The surface covered by our binder was mostly helical: a hydrophobic stretch of leucine, phenylalanine, valine and methionine side chains, with charged residues along its edges. It belonged to an HTH merR-type domain-containing protein from Enterococcus. Nothing here was measured; every structure and every effect on binding was predicted.

The target had this sequence: MSHLFRKLVDNENLLVGISELSQMCDISPRQLRYWEQKGFIQSVPQEENAPRKYRLPTVVKVEMIKTFLDEGFTLAKAVEKADKKIKTAHHIRKVFSGVLQNLEVINERFTIISLGPVDDEGKILHIIHDEETERLQYEVLPANQTIDFKKFKQCTSKQAE

We began with this 63-residue minibinder: MKKLTKKQKKNLKKLRELLDLALIEVALYNPDTYDIVARLFKKFAVYAASNDKVYDEVVKTFQ

This is the structural model for those sequences.
Amino acid sequence: MSHLFRKLVDNENLLVGISELSQMCDISPRQLRYWEQKGFIQSVPQEENAPRKYRLPTVVKVEMIKTFLDEGFTLAKAVEKADKKIKTAHHIRKVFSGVLQNLEVINERFTIISLGPVDDEGKILHIIHDEETERLQYEVLPANQTIDFKKFKQCTSKQAE
Amino acid sequence: MKKLTKKQKKNLKKLRELLDLALIEVALYNPDTYDIVARLFKKFAVYAASNDKVYDEVVKTFQ
Repeated sequence: MSHLFRKLVDNENLLVGISELSQMCDISPRQLRYWEQKGFIQSVPQEENAPRKYRLPTVVKVEMIKTFLDEGFTLAKAVEKADKKIKTAHHIRKVFSGVLQNLEVINERFTIISLGPVDDEGKILHIIHDEETERLQYEVLPANQTIDFKKFKQCTSKQAE
Repeated sequence: MKKLTKKQKKNLKKLRELLDLALIEVALYNPDTYDIVARLFKKFAVYAASNDKVYDEVVKTFQ
């Protein structure tokens, strides 16, 4: 259920040919071959005379590079920016893998994000955002203790207008 | 512009639904790339709808 994007990008059987990649991202096949020659992107290792094929993460990188080129960056800078975004996304996922325990939205007003463990006793940090007041509250509770949602549900607005 | 068959249009609708689920993860973990990935996924969905092998592989990923 979770990690659907990761499962999709990790599927080694999802392949896109060079012609289709060129059409999707509006980068000529000649430019794609040049980018590969420079080491900016990689095709799948191929059988002799087989057409070039690309895995989905590479297709996403090509789209990122194209986006930065359209913003006016040089090719070298566009590749650098794409690589940085890819690395940042990987680090963010690595940091939050296994840390995010729960996310709940109550009465379309309260968002509760549960992170942990935050100590050796396995306590969980709960971040509570109230959409109407825009206030954040923080509670650290044992893993087997739930937030008392009654105080949050009772605060749900029946405000007119 | 390539005209899709009736079957391919049905597959395109299903692919858009599945890829939208994957975009939730992008929105949560890296919202600054969301627009780029969403734009790519619209194009990829058309490609996958017109290629039965790719279509089947995407559907299998979500099972």

The binder's first helix lay against target L4, F5 and F96, its second ran past target E63 and M24, and its third covered target L8 and L14. Each candidate was compared with the parent sequence, the best design up to that point.

When T33N and Y47M were introduced, both in helix 2, the predicted complex was tighter. Binder T33 had rested against target M64 and K85; N33 instead hydrogen-bonded to K85, as did the backbone of its neighbor D32. M47 gave up the tyrosine's hydrogen bond to the target L15 backbone but stayed against target V16, E20 and M24. Either substitution could have been responsible, and both entered the parent sequence.

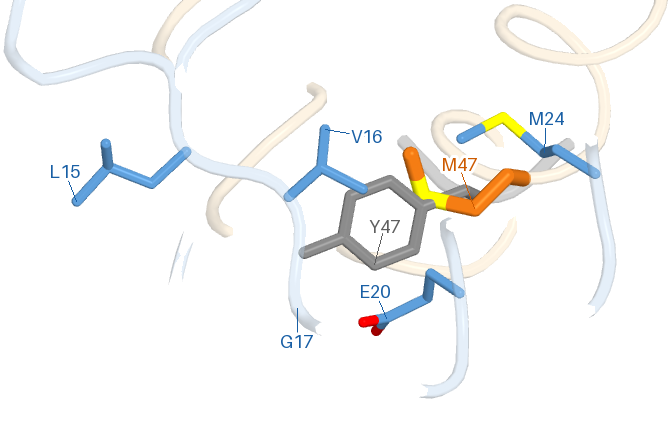
Here is Y47M, with the old side chain gray, the new one orange, and target residues including L15, V16, E20 and M24 blue. Each close-up shows one of several predicted models, with close polar atoms joined by dashes; the description keeps to bonds found in a majority of the models.

The next candidate, Y29H with L40A, seemed to hurt predicted binding badly. In helix 1, H29 still met target F96. In helix 2, alanine kept the leucine's contacts with target V60 and E63 but fell short of V59, perhaps leaving a hydrophobic patch underfilled.

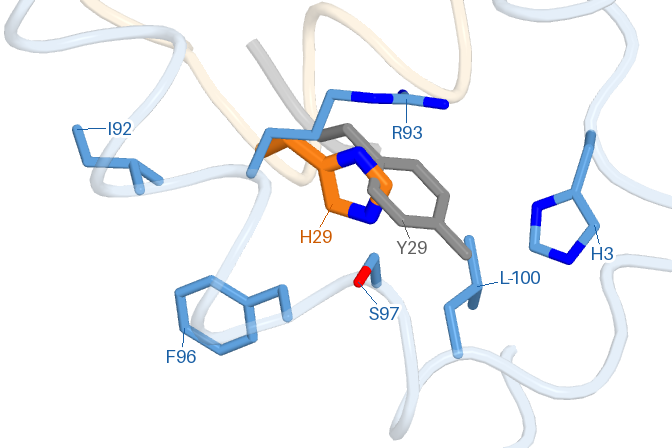
Y29H is shown near target I92, R93, F96 and L100.

According to the structural model, N51T with E57Q greatly decreased binding. Binder loop residue N51 had only grazed target E20, and threonine made no lasting contact. In helix 3, Q57 still hydrogen-bonded to target N11, now through its backbone too, and still lay against target N13 and L14. A negative charge was gone, but the contacts did not explain the drop.

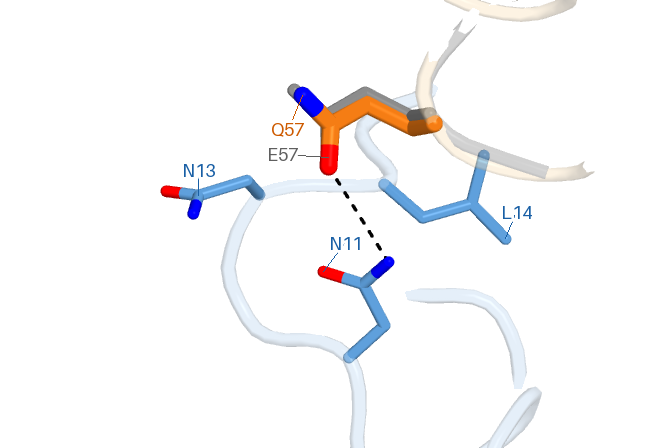
E57Q appears beside target N11, N13 and L14.

With V26T and R39H, the modelled complex was far weaker, and the binder could not be placed reliably. In the parent sequence, V26 in helix 1 touched target F5, while R39 in helix 2 formed a salt bridge with target E63 and a hydrogen bond to T67. Threonine may have been too polar beside the ring, or histidine too short and weakly charged to replace arginine.

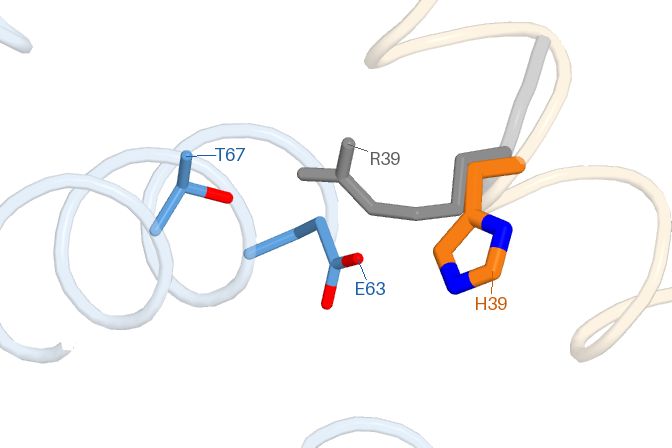
R39H is drawn with target E63 and T67.

F44Y with E57M also appeared to do serious harm to predicted binding, leaving the binder's position uncertain. F44, in helix 2, had nestled among target L14, V16 and M24, where an added hydroxyl might have been costly to bury. Methionine's side chain, meanwhile, was a poor replacement for a glutamate that hydrogen-bonded to target N11.

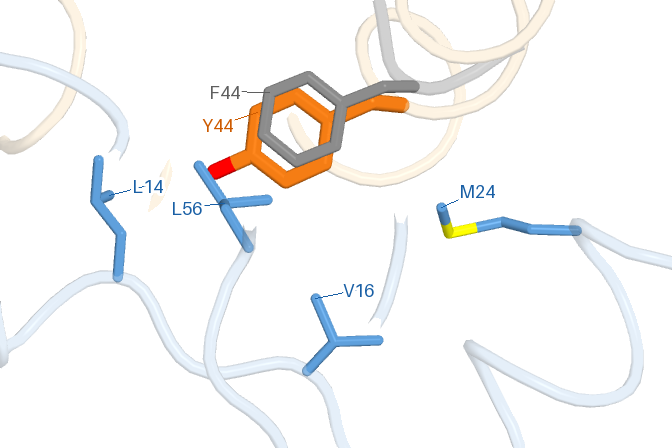
F44Y is shown among target L14, V16, M24 and L56.

In the model, E25D with N33H sharply decreased binding. Binder E25, in helix 1, had hydrogen-bonded to the backbone of target H3 through R6, as carboxylates often do at the start of a helix. The shorter aspartate kept only the bonds to L4 and F5. H33 lay against target M64 and K85 without asparagine's hydrogen bond, and binder D32 traded its backbone bond to K85 for a salt bridge. The lost hydrogen bonds plausibly outweighed the gains.

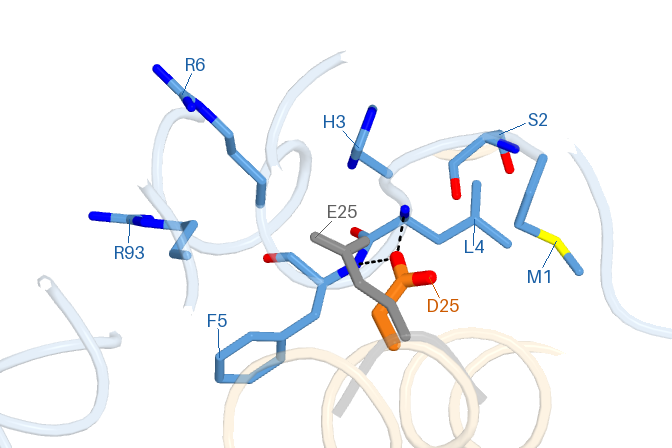
E25D appears with target H3, L4, F5, R6 and R93.

When Y29E and T61Y went in, the computed complex was much weaker, with no trustworthy arrangement. The first substitution put a charge where an aromatic ring had met target F96. The second put a bulky ring in helix 3, where threonine had fitted against target K7 and L8 and hydrogen-bonded to N11. Either could have disrupted the fit.

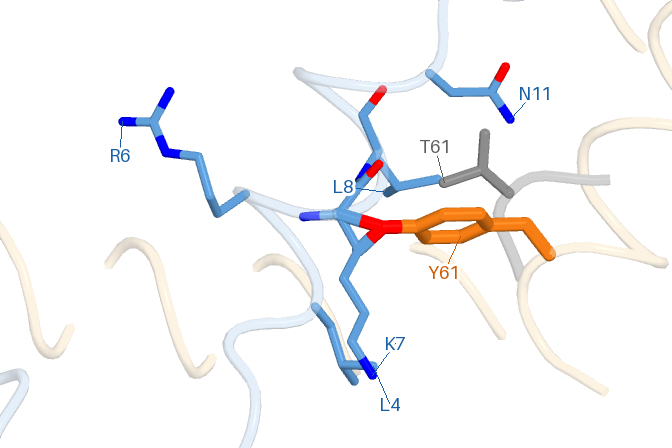
T61Y is drawn beside target K7, L8 and N11.

The candidate carrying N33L and L40Y looked very damaging to predicted binding, and its placement was unresolved. Leucine could not reproduce binder N33's hydrogen bond to target K85, and tyrosine may have been too large for L40's place against target V59, V60 and E63.

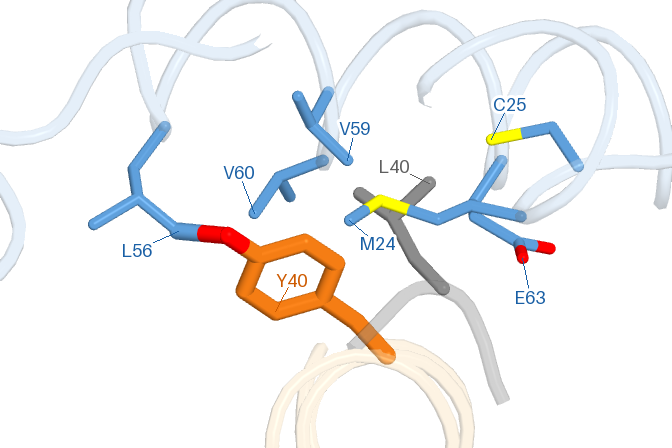
L40Y is shown with target L56, V59, V60 and E63.

According to the model, A22V with L40A strongly decreased binding. In helix 1, V22 reached target L8 as well as alanine's partners, L4 and F5, while A40 again lost target V59. Binder V37 and F41 both came away from target F5, suggesting that added bulk in one place, or missing bulk in the other, disturbed the hydrophobic center.

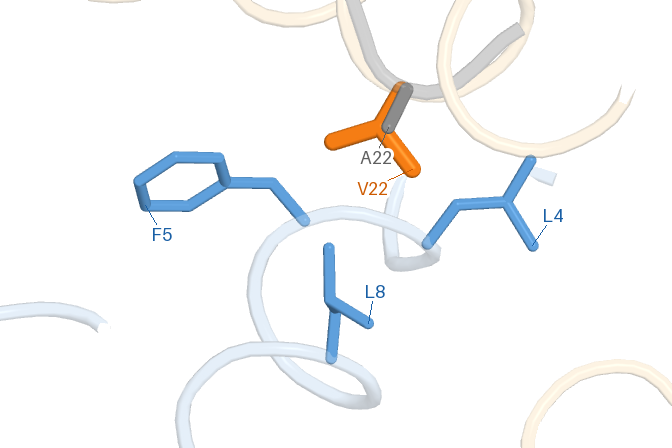
A22V appears against target L4, F5 and L8.

When I24V and Y29L were introduced in helix 1, the predicted complex was tighter. Binder I24 had made no consistent contact, and valine only brushed target L103. L29 kept the contact with target F96, and binder I36 picked up target T67. A compact hydrophobic side chain may have suited F96 better, although the contacts changed little. Both substitutions joined T33N and Y47M in the parent sequence.

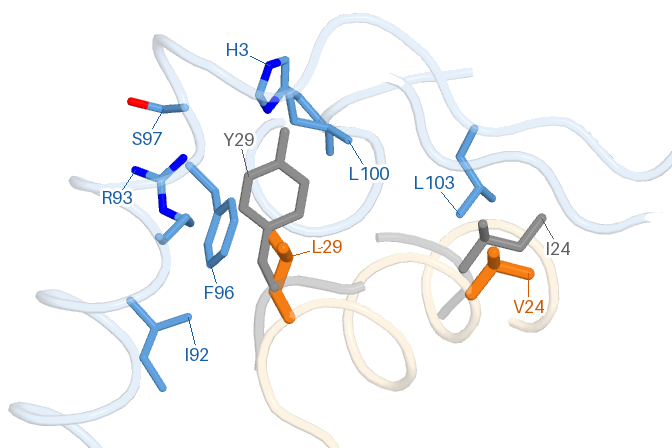
Y29L and I24V are drawn with target F96, L100 and L103.

E25W with T61Y seemed to hurt predicted binding severely, and no dependable binding geometry emerged. Tryptophan removed the carboxylate that held the backbone of target L4 and F5, while tyrosine again replaced the small threonine bonded to target N11. Lost hydrogen bonds or crowding could have mattered at either site.

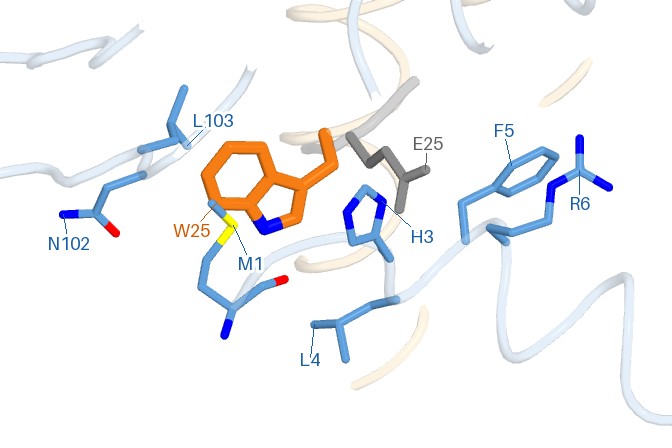
E25W is laid onto the parent sequence's pose, near target H3, L4, F5 and R6.

The model indicated that L29Y with K43R decreased binding. The restored tyrosine touched target L100 as well as F96. In helix 2, arginine did what lysine had done, lying against target M24, hydrogen-bonding to its backbone and forming a salt bridge with target E63. Binder I36, however, lost target T67 and K85, possibly reflecting a small shift of that helix.

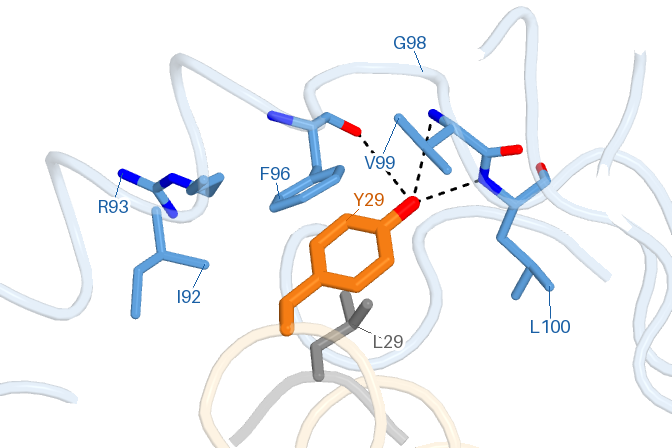
L29Y is shown beside target F96, V99 and L100.

With E17K and L29Y, the predicted complex was weaker. Binder position 17, in helix 1, had no stable target contact with either charge. Y29 still met target F96, but binder D32 and I36 lost contacts with target K85, and binder V37 lost target F5. Tyrosine, shared with the previous candidate, was the likelier cause.

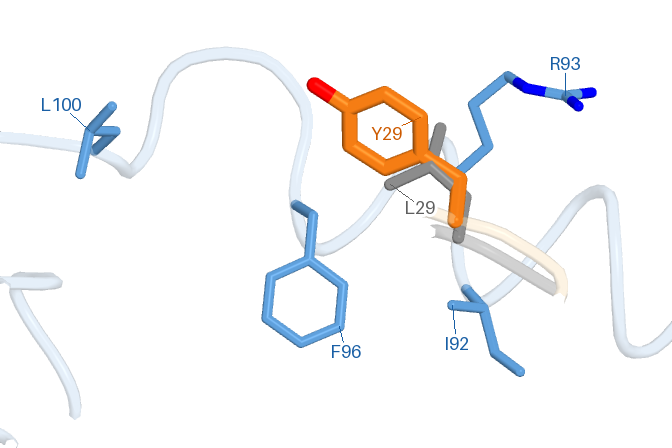
L29Y appears with target I92, R93, F96 and L100.

Pairing K43R with T61V appeared to hurt computed binding. Arginine again preserved lysine's contacts, though binder I36 lost target K85. Valine, nearly threonine's shape, stayed against target K7 and L8 but lacked the hydroxyl that had bonded to N11, a plausible source of the loss.

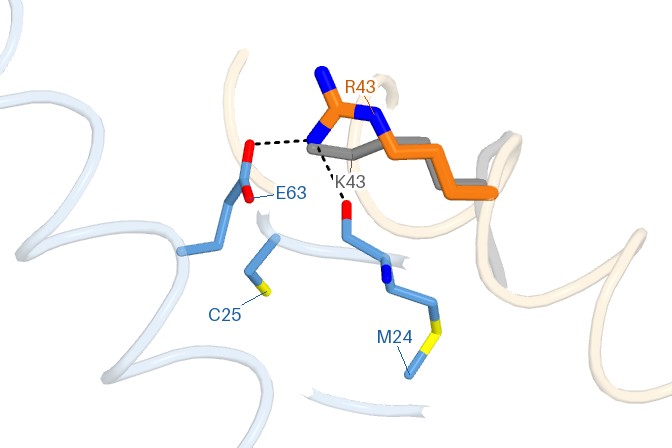
K43R is drawn with target M24, C25 and E63.

According to the structural model, E17K with K43R left binding essentially unaffected. K17 found no regular partner, R43 held target M24 and E63 as lysine had, and binder N30 gained a hydrogen bond to target R93. The parent sequence was retained. This pair's neutrality pointed to L29Y and T61V as the probable causes of the preceding losses.

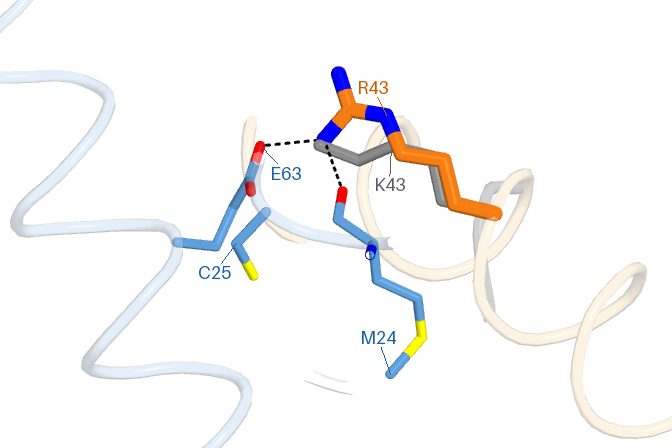
K43R is seen beside target M24, C25 and E63.

When A22L and V58L were introduced, the predicted complex was far weaker, and the binder had no convincing placement. Binder A22 had sat against target L4 and F5, and V58, in helix 3, against target L8 and L14. Both positions stayed hydrophobic, so excess size was the likely problem.

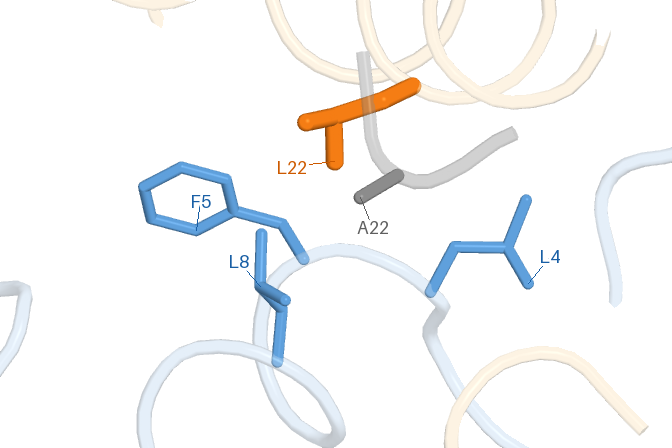
A22L is shown with target L4, F5 and L8.

The best design overall carried I24V, Y29L, T33N and Y47M. It had a confidently modelled interface and was predicted to bind far better than the starting design.

Its sequence was: MKKLTKKQKKNLKKLRELLDLALVEVALLNPDNYDIVARLFKKFAVMAASNDKVYDEVVKTFQ

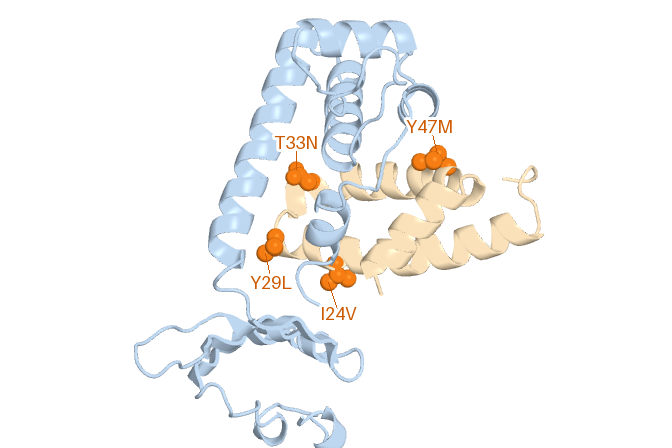
The whole complex shows the target in pale blue, the binder in pale orange, and the substituted side chains as orange spheres.

So what did this target want? Substitutions always came in pairs, so the lessons for single positions were inferences. The predictions favored closely fitted hydrophobic side chains: binder A22, V26, F41 and V58 around target L4, F5 and L8; binder L40 against target V59 and V60; binder F44 and M47 beside target M24; and leucine over tyrosine at binder position 29, facing target F96.

Around that core, they favored keeping polar partners: binder E25 for the backbone of target L4 and F5, binder N33 for target K85, binder R39 and a positive charge at 43 for target E63, and binder E57 and T61 for target N11. They disfavored candidates that enlarged binder positions 22 or 58, put alanine or tyrosine at 40, added hydroxyls at 26 or 44, or gave up the side-chain hydrogen bonds at 25, 33 or 61.